Side-chain replacements in an antibody Fv designed against a YlbF family regulator

Target, a YlbF family regulator from Bacillota (possibly one domain of it): MLEIQKELDQFILTIKNTQVYKEYQLQKSKVKENPDLKRQLDQFRMRNYELQTKHCPDNLYDEMDCFQREYEQFREIPLVHDFLAAELALCRLVQEVSDGVMRAVAEDFE

Starting Fv: VH: QVQLQQPGAELVQPGTSVRLSCKASGYTFTDHYMHWVKQRPGQGLEWIGEIFPEDDEINYNEKFKTKATLTVDKSSSTAYMQLSSLTSEDSAVYYCTRVDPNIFAFVYWGQGTLVTVSA VL: DIQMTQSPASLSASVGETVTITCRASGNTYGLVAWYQQKQGKSPQLLVYNAKKLADGVPSRFSGSESGTQYSLKINSLQPEDFGSYYCQHGFSRPLTFGSGTKLELK

Predicted starting complex, target first:
């Protein structure tokens, strides 16, 4: 148990009460209601991960071009667009929190 | 080209079971739900359910949950629907169909299998 | 469950007329509504998806519209090949449901 566990638990509750978090949960629930949408979203995200970590250069540009065209069309679907926007906003919130903690600590190490 | 091949007809006796097939070609079979739809003569369309071949996740219309059993054979790219305890109410055309990416509507349809339940 | 209430059940019209078929959804479909045409003895064919978009190869005399939970299929200047049955369908949540259908017949 962390020395500051009580404060961490309260802070997590604060994050979960933000509009950014609530919007993400709303959009996530919409995606879950449509199994086809959820599967297609998972497939596109997995393909993006594979392309970014792939070390085989032979056809990489062709695969990236095909993926960009597919992803562009997929992202323009309103339900997809709204989910991805909400996911990005949540990721930014978490990054801002992480950066703030690190910045505060780094100043004390100087 | 995406194609869904179904046998044209099945004549069956009441109280028995029948297994309908839908052979898929022209796409990666494991990447898409296969859906099944019922149509009684002169009647509308009813969604029976769907199966995802990669992991056998199934969603049934509650109306059909005890009537229909969905399965797949990945090695032959074939979806199956078993109908049990057949009655005259099961006499219908049964379609397999697939949603298309980015459209979220049934673009590809089998030709349908006419099931006739008669004594 | 979302129900699709389709009207009319049947419709008689002449070649060259304009007709409209409607569906009302009992819940939010997020515009994931499709329209199908079915000719006797054939599989359904997709006409309209996402409420307003025409499927490939569908003539421009077909159009779909959306207002709140109401969806419409309009057929301008009917042609002989347009007679048959029409179904709406929501594609959002499970179960997927179809409207009861509209039989479009030559007057």
């Amino acid at each position: 148990m962390l020395e500051i566990q009580k404060e961490l638990d309260q802070f997590i509750l604060t994050i979960k009460n933000t509009q950014v978090y609530k919007e993400y949960q709303l959009q996530k629930s919409k995606v879950k209601e449509n199994p086809d949408l959820k599967r297609q979203l998972d497939q596109f995200r997995m393909r993006n991960y594979e392309l970014q970590t792939k070390h085989c250069p032979d056809n990489l540009y062709d695969e990236m071009d095909c993926f960009q065209r597919e992803y562009e069309q997929f992202r323009e679907i309103p339900l997809v667009h709204d989910f991805l926007a909400a996911e990005l906003a949540l990721c930014r919130l978490v990054q801002e929190v992480s950066d703030g903690v690190m910045r505060a600590v780094a100043e004390d190490f100087e | 080209q995406v194609q869904l091949q179904q046998p044209g007809a099945e004549l069956v006796q009441p109280g028995t079971s029948v297994r309908l097939s839908c052979k898929a070609s022209g796409y990666t079979f494991t990447d898409h739900y296969m859906h099944w739809v019922k149509q009684r003569p002169g009647q509308g369309l009813e969604w029976i359910g769907e199966i995802f071949p990669e992991d056998d996740e199934i969603n049934y219309n509650e109306k059909f949950k005890t009537k229909a059993t969905l399965t797949v054979d990945k090695s032959s790219s074939t979806a199956y629907m078993q109908l049990s305890s057949l009655t005259s109410e099961d006499s219908a055309v049964y379609y397999c169909t697939r949603v298309d990416p980015n459209i979220f509507a049934f673009v590809y349809w089998g030709q349908g299998t006419l099931v006739t339940v008669s004594a | 469950d979302i129900q699709m209430t389709q009207s009319p059940a049947s419709l008689s019209a002449s070649v060259g007329e304009t007709v409209t078929i409607t569906c009302r959804a009992s819940g939010n479909t997020y515009g994931l509504v499709a329209w199908y045409q079915q000719k006797q003895g054939k599989s359904p064919q997709l006409l309209v998806y996402n409420a307003k978009k025409l499927a490939d190869g569908v003539p421009s005399r077909f159009s779909g519209s959306e207002s709140g939970t109401q969806y419409s299929l309009k057929i301008n200047s009917l042609q002989p090949e347009d007679f048959g049955s029409y179904y709406c369908q929501h594609g959002f949540s499970r179960p997927l449901t179809f409207g009861s259908g509209t039989k479009l017949e030559l007057k």

The site was mostly helical, running from Lys30 to Phe44 and from Glu70 to Leu79, with Asn34 and Ile77 in loops. Binder residues carry H: or L: for the heavy or light chain and are numbered sequentially along each chain; residues without a prefix are the target's. All structures and outcomes were computed, and none was measured by experiment.

At the start, CDR-H1 and CDR-H2 surrounded Arg39, while CDR-H3 lay against Asp36, Leu37, Gln40, Phe74 and Ile77. The light chain covered Lys30, Glu33, Asn34 and Leu79, and L:Arg94 formed a salt bridge with Asp36. This design served as the first lead.

Trial 1 combined H:E57D and H:N59Y in CDR-H2, and predicted binding was far weaker than that of the current lead. H:Glu57 had formed a salt bridge with Arg39, and H:Asn59 had grazed Pro35. The variant could not be placed reliably on the target. Aspartate keeps the charge but may have been too short, or the tyrosine too bulky.

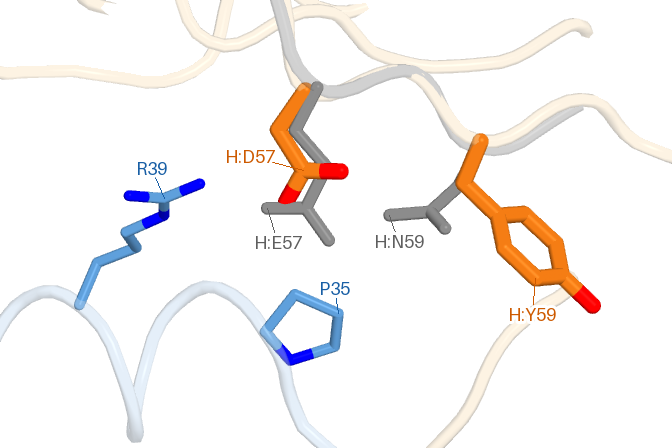
H:E57D and H:N59Y near Pro35 and Arg39, overlaid on the lead's pose, with old side chains gray, new ones orange and target residues blue. Here and below, any dashes link polar atoms that lie close in one sampled model; the text follows the consensus of the predictions, so the two can differ.

Trial 2, H:Y33M in CDR-H1 with L:S93R in CDR-L3, was logged as far worse than the current lead in predicted binding. H:Tyr33 had rested against Pro35, Asp36 and Arg39 and hydrogen-bonded to the arginine, whereas L:Ser93 had only brushed Glu33. No dependable pose emerged. Flexible methionine may have been a poor substitute for a flat ring, though the new arginine could also have contributed.

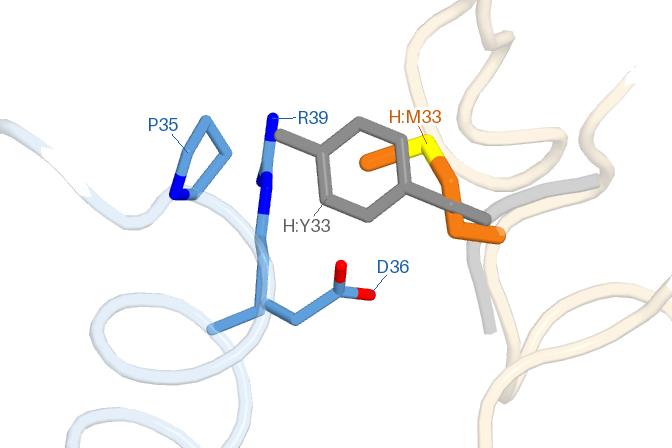
H:Y33M with Pro35, Asp36 and Arg39, overlaid on the lead's pose.

In trial 3, the H:Y33K and H:E57N variant was expected to bind far less tightly than the current lead. Its position on the target was uncertain. The replacements removed both a ring and an acid from around Arg39 and introduced a positive charge, which plausibly repelled it.

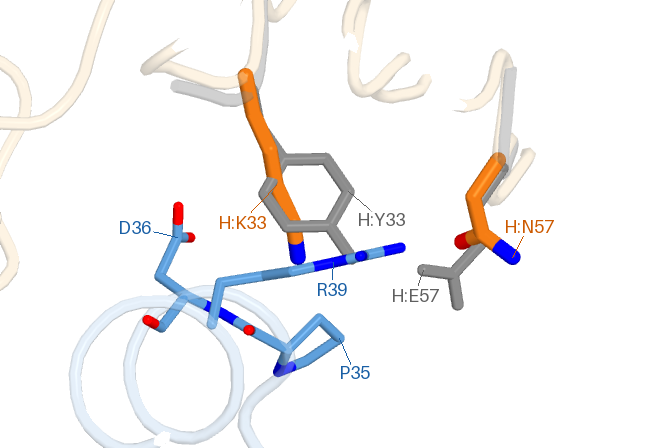
H:Y33K and H:E57N with Pro35, Asp36 and Arg39, overlaid on the lead's pose.

Trial 4 paired H:Y33K with H:D55Y in CDR-H2, and modelled binding was much weaker than the current lead's. H:Asp55 had been the other salt-bridge partner of Arg39. Again no pose could be trusted, and again the likely problem was an acid lost and a lysine added beside an arginine.

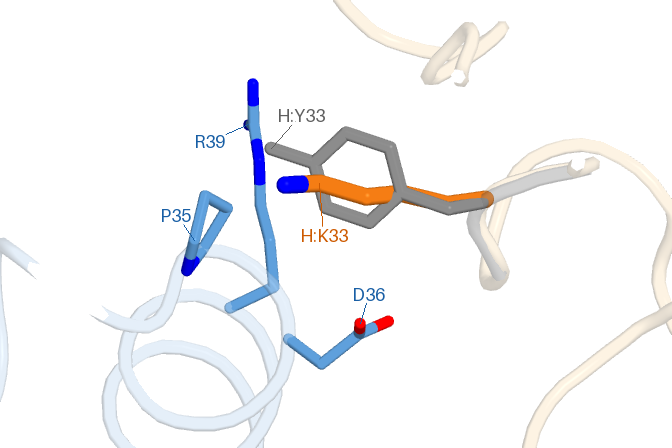
H:Y33K beside Pro35, Asp36 and Arg39, overlaid on the lead's pose.

Trial 5, H:E57N with H:N102F in CDR-H3, was computed to be worse than the current lead. H:Asn102 had lain against Phe74 and made a backbone hydrogen bond to Gln40. Phenylalanine might have suited that aromatic neighbor, but no reliable pose showed it doing so, and neutral asparagine at H:57 could not keep the salt bridge to Arg39.

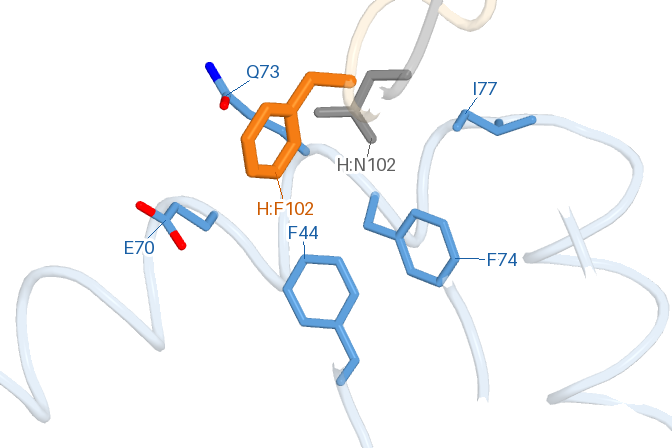
H:N102F with Phe44, Glu70, Gln73, Phe74 and Ile77.

In trial 6, H:Y33A with H:F52Q in CDR-H2 was predicted to bind much less tightly than the current lead. Both original rings had pressed against Arg39, and without them the binder found no convincing placement. Aromatic faces suit arginine's flat, charged end, and neither alanine nor glutamine offers one.

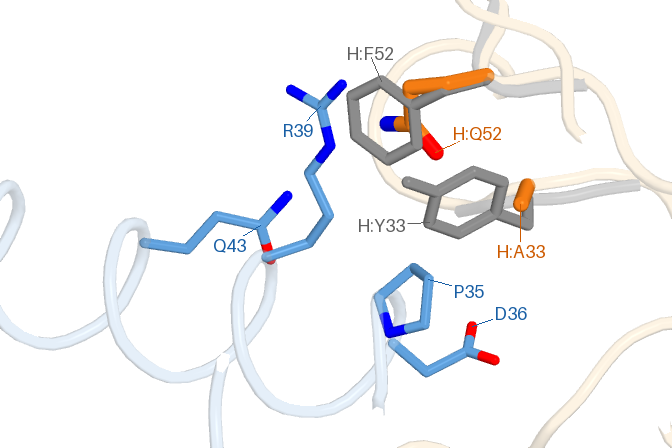
H:Y33A and H:F52Q with Pro35, Asp36, Arg39 and Gln43, overlaid on the lead's pose.

Trial 7 made H:V99Y and H:P101T in CDR-H3, and predicted binding was far below that of the current lead. H:Val99 had sat against Asp36, and H:Pro101 had lightly touched Gln40. The variant's pose was unresolved. Tyrosine may have overfilled the valine's space, or losing proline may have loosened the loop.

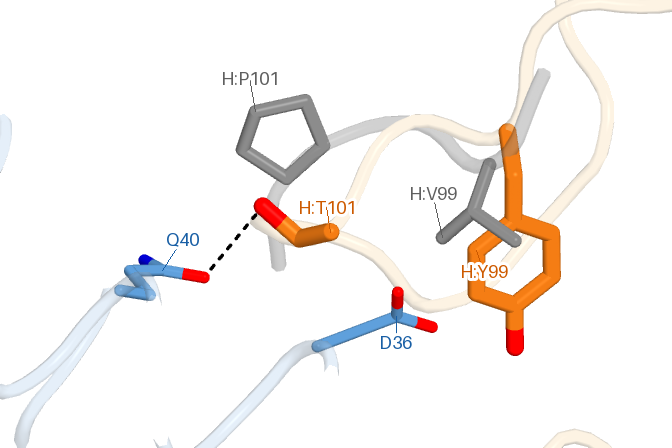
H:P101T and H:V99Y near Asp36 and Gln40.

Trial 8, H:Y33F with L:F92Y in CDR-L3, was logged as better than the current lead in predicted binding. H:Phe33 lost the hydrogen bond to Arg39 but still covered Pro35, Asp36 and Arg39, suggesting that the ring mattered more than the hydroxyl. L:Tyr92 kept the phenylalanine's packing with Glu33, Asn34 and Leu79 and its backbone bond to Asn34. It also reached Lys30, packing against it and hydrogen-bonding to its backbone, as the added hydroxyl would allow. Elsewhere, H:His35 gained a hydrogen bond to Asp36, and H:Phe104 met Phe74. Both replacements were carried forward, their separate contributions unknown.

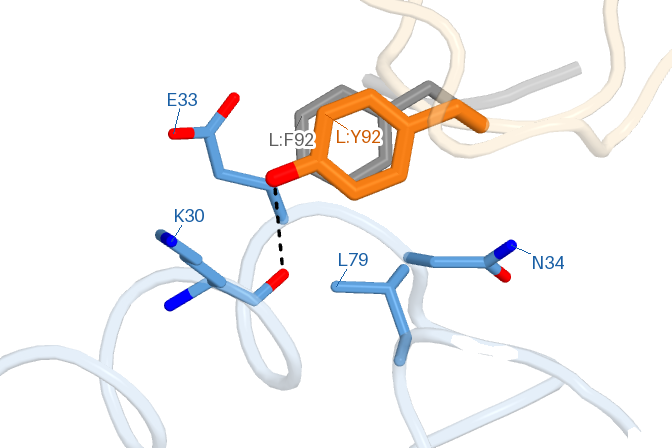
L:F92Y with Lys30, Glu33, Asn34 and Leu79.

In trial 9, H:F104I in CDR-H3 with L:S93N was expected to bind more tightly than the current lead. H:Ile104 stayed against Asp36, Leu37 and Ile77 but gave up the ring's contacts with Gln40 and Phe74, so a smaller hydrophobic group seemed sufficient. L:Asn93 packed against Glu33 and hydrogen-bonded to it, where the shorter serine had scarcely reached. L:Tyr92 lost its contacts with Lys30. The new polar contact or a better fit at H:104 may have outweighed these losses, and both replacements joined the lead.

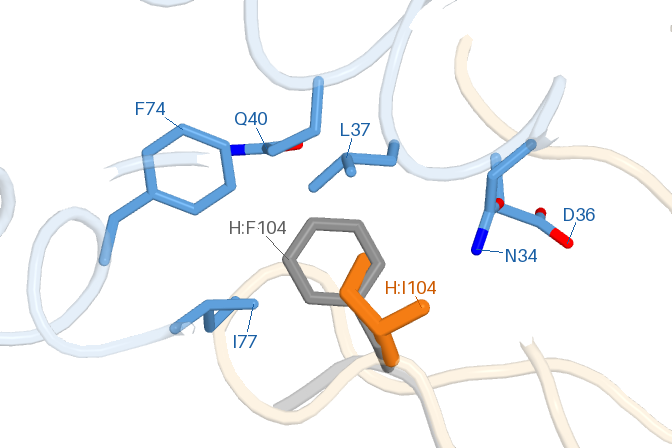
H:F104I with Asn34, Asp36, Leu37, Gln40, Phe74 and Ile77.

Trial 10 introduced H:F33I and H:H35N in CDR-H1, and modelled binding was far weaker than the current lead's. H:Ile33 kept Pro35 and Arg39 but lost Asp36, and H:Asn35 made no lasting contact in place of the histidine's bond to Asp36. The H:Asp55 salt bridge with Arg39 also disappeared. Hydrogen bonds gained from H:Asn102 to Gln40 and from L:Tyr92 to Lys30 apparently could not offset the looser hold on these charged residues.

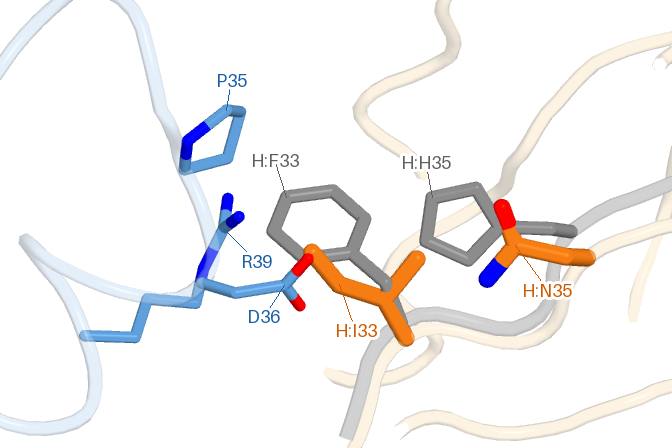
H:F33I and H:H35N with Pro35, Asp36 and Arg39.

Trial 11, H:D100S with H:N102G in CDR-H3, was computed to be better than the current lead. H:Asp100 had made no stable contact, and H:Asn102 by then only skimmed Gln40, Phe44, Glu70, Gln73, Phe74 and Ile77. Both new residues made backbone hydrogen bonds to Gln40, and L:Tyr92 recovered its bond to the Lys30 backbone. Smaller side chains and glycine's flexibility may have let the loop's main chain settle against the helix. Both replacements were kept.

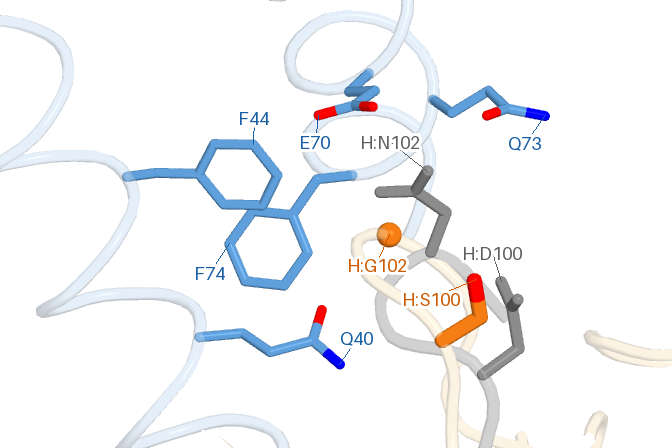
H:N102G and H:D100S with Gln40, Phe44, Glu70, Gln73 and Phe74.

In trial 12, H:P101L with L:R94M in CDR-L3 was predicted to bind less tightly than the current lead. H:Leu101 packed against Gln40 and Phe44, where proline had only grazed Gln40 and Glu70. L:Met94 kept the contact with Pro35 but, being uncharged, lost the salt bridge to Asp36. That loss, or the loss of proline's rigidity, may have outweighed both the added packing and a restored bond from L:Asn93 to Glu33.

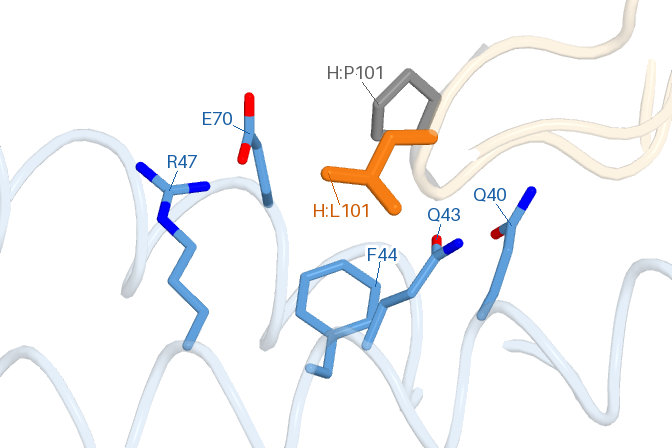
H:P101L with Gln40, Gln43, Phe44, Arg47 and Glu70.

Trial 13 combined H:I103K in CDR-H3 with L:Y30L in CDR-L1, and predicted binding was weaker than the current lead's. H:103 stayed marginal, brushing Ile77 instead of Gln40, and L:Leu30 met Lys30 and Leu79 as tyrosine had. The direct contacts therefore explained little. The cost may have been indirect, since H:Ile104 left Asp36 and L:Tyr92 lost its bond to Lys30.

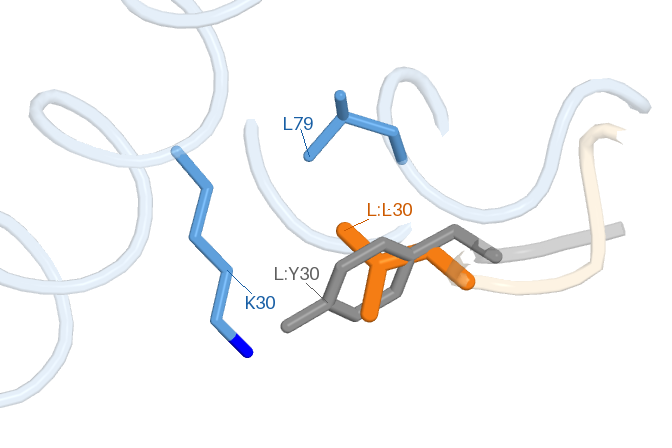
L:Y30L with Lys30 and Leu79.

Trial 14, H:F52L with H:I103T, was logged as worse than the current lead in predicted binding. H:Thr103 lost the isoleucine's faint contact with Gln40. H:Leu52 still touched Arg39, but the arginine lost its packing with H:Phe33 and its salt bridges with H:Asp55 and H:Glu57. It bonded instead to the backbones of H:Thr30 and H:Asp31 and formed a salt bridge with the latter. The ring at H:52 may have been what held it toward the CDR-H2 acids.

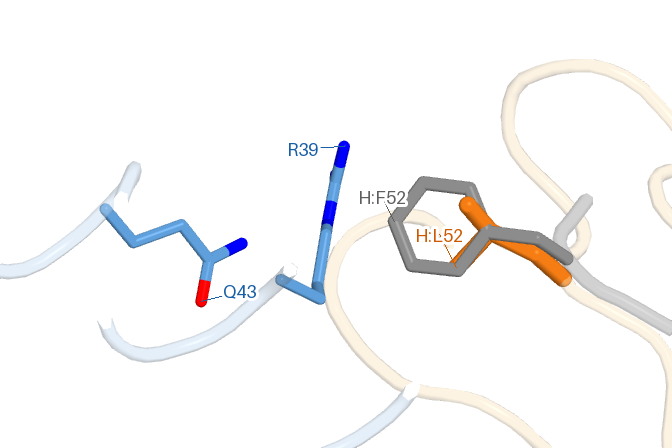
H:F52L with Arg39 and Gln43.

In trial 15, H:D55P with L:N50Y in CDR-L2 was expected to bind less tightly than the current lead. L:Tyr50 packed against Ile77, which asparagine had hardly reached, but H:Pro55 kept only a glancing contact with Arg39. The hydrophobic gain apparently did not repay the lost salt bridge, and proline may also have strained the loop.

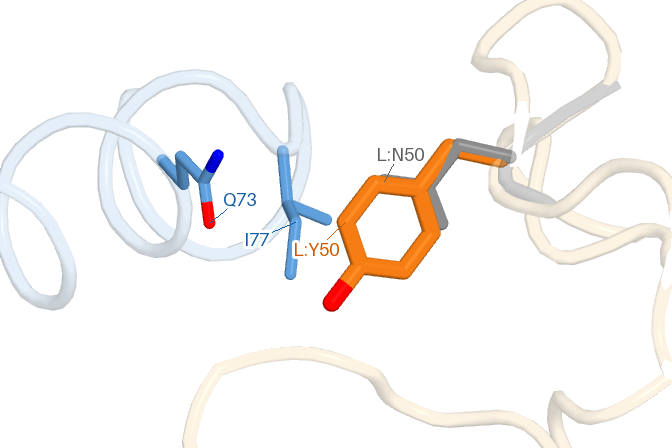
L:N50Y with Gln73 and Ile77.

Trial 16 made H:I104K and L:Y30D, and modelled binding was weaker than the current lead's. H:Lys104 left Asp36 and Leu37 and only brushed Gln73, while H:Ile103 took over that packing and made a backbone bond to Gln40. L:Asp30 met Pro78 instead of Lys30 and Leu79, and L:Tyr92 lost its Lys30 bond and Glu33 packing. Charged side chains seemed ill suited to these partly hydrophobic patches, even with opposite charges nearby.

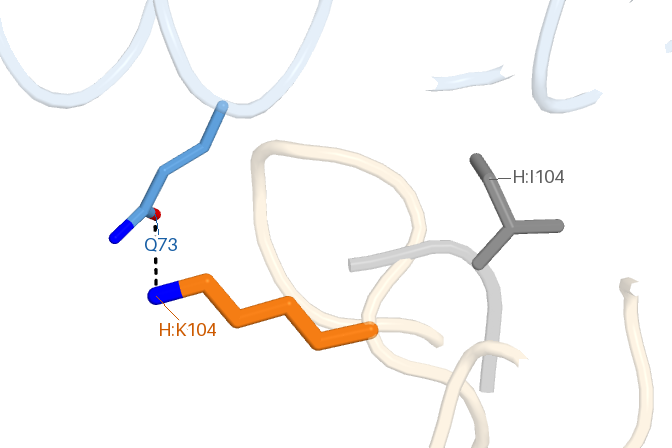
H:I104K near Gln73, with the lead overlaid on the variant's pose.

The best design overall came from trial 11 and carried H:Y33F, H:D100S, H:N102G, H:F104I, L:F92Y and L:S93N. Its predicted binding was far better than that of the start, with moderate confidence in the modelled interface.

Final Fv: VH: QVQLQQPGAELVQPGTSVRLSCKASGYTFTDHFMHWVKQRPGQGLEWIGEIFPEDDEINYNEKFKTKATLTVDKSSSTAYMQLSSLTSEDSAVYYCTRVSPGIIAFVYWGQGTLVTVSA VL: DIQMTQSPASLSASVGETVTITCRASGNTYGLVAWYQQKQGKSPQLLVYNAKKLADGVPSRFSGSESGTQYSLKINSLQPEDFGSYYCQHGYNRPLTFGSGTKLELK

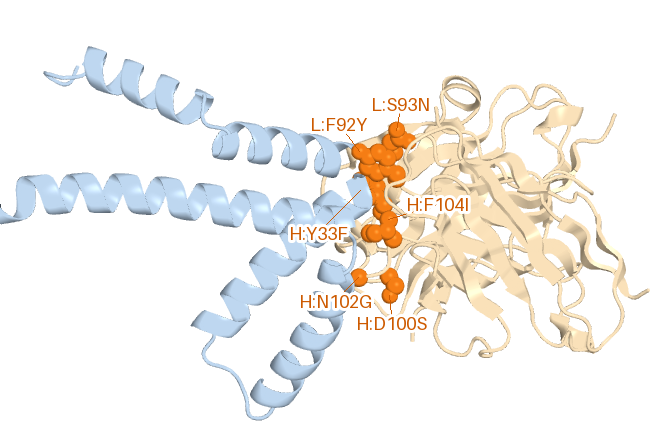
The final complex, with the target pale blue, the binder pale orange and the side chains that differ from the start as orange spheres.

Because replacements came in pairs, the preferences at single positions remained inferences. The predictions favored surrounding Arg39 with aromatic rings at H:33 and H:52 and acids at H:55 and H:57. At Asp36 they favored a hydrogen bond from H:His35, a salt bridge from L:Arg94 and packing from H:Val99. In CDR-H3 they favored small residues at H:100 and H:102, with their backbones bonded to Gln40, and a compact hydrophobic side chain at H:104 against Leu37. Tyrosines at L:30 and L:92 suited the patch around Lys30 and Leu79, while the CDR-L3 backbone held Asn34. Unchanged H:Asp31 and L:Lys53 completed the final interface at Gln43 and Glu76.

The changes to avoid, on these predictions, were removing a ring or an acid from around Arg39, placing lysine beside it, putting charges on the hydrophobic patches, and trading a salt bridge for extra packing elsewhere.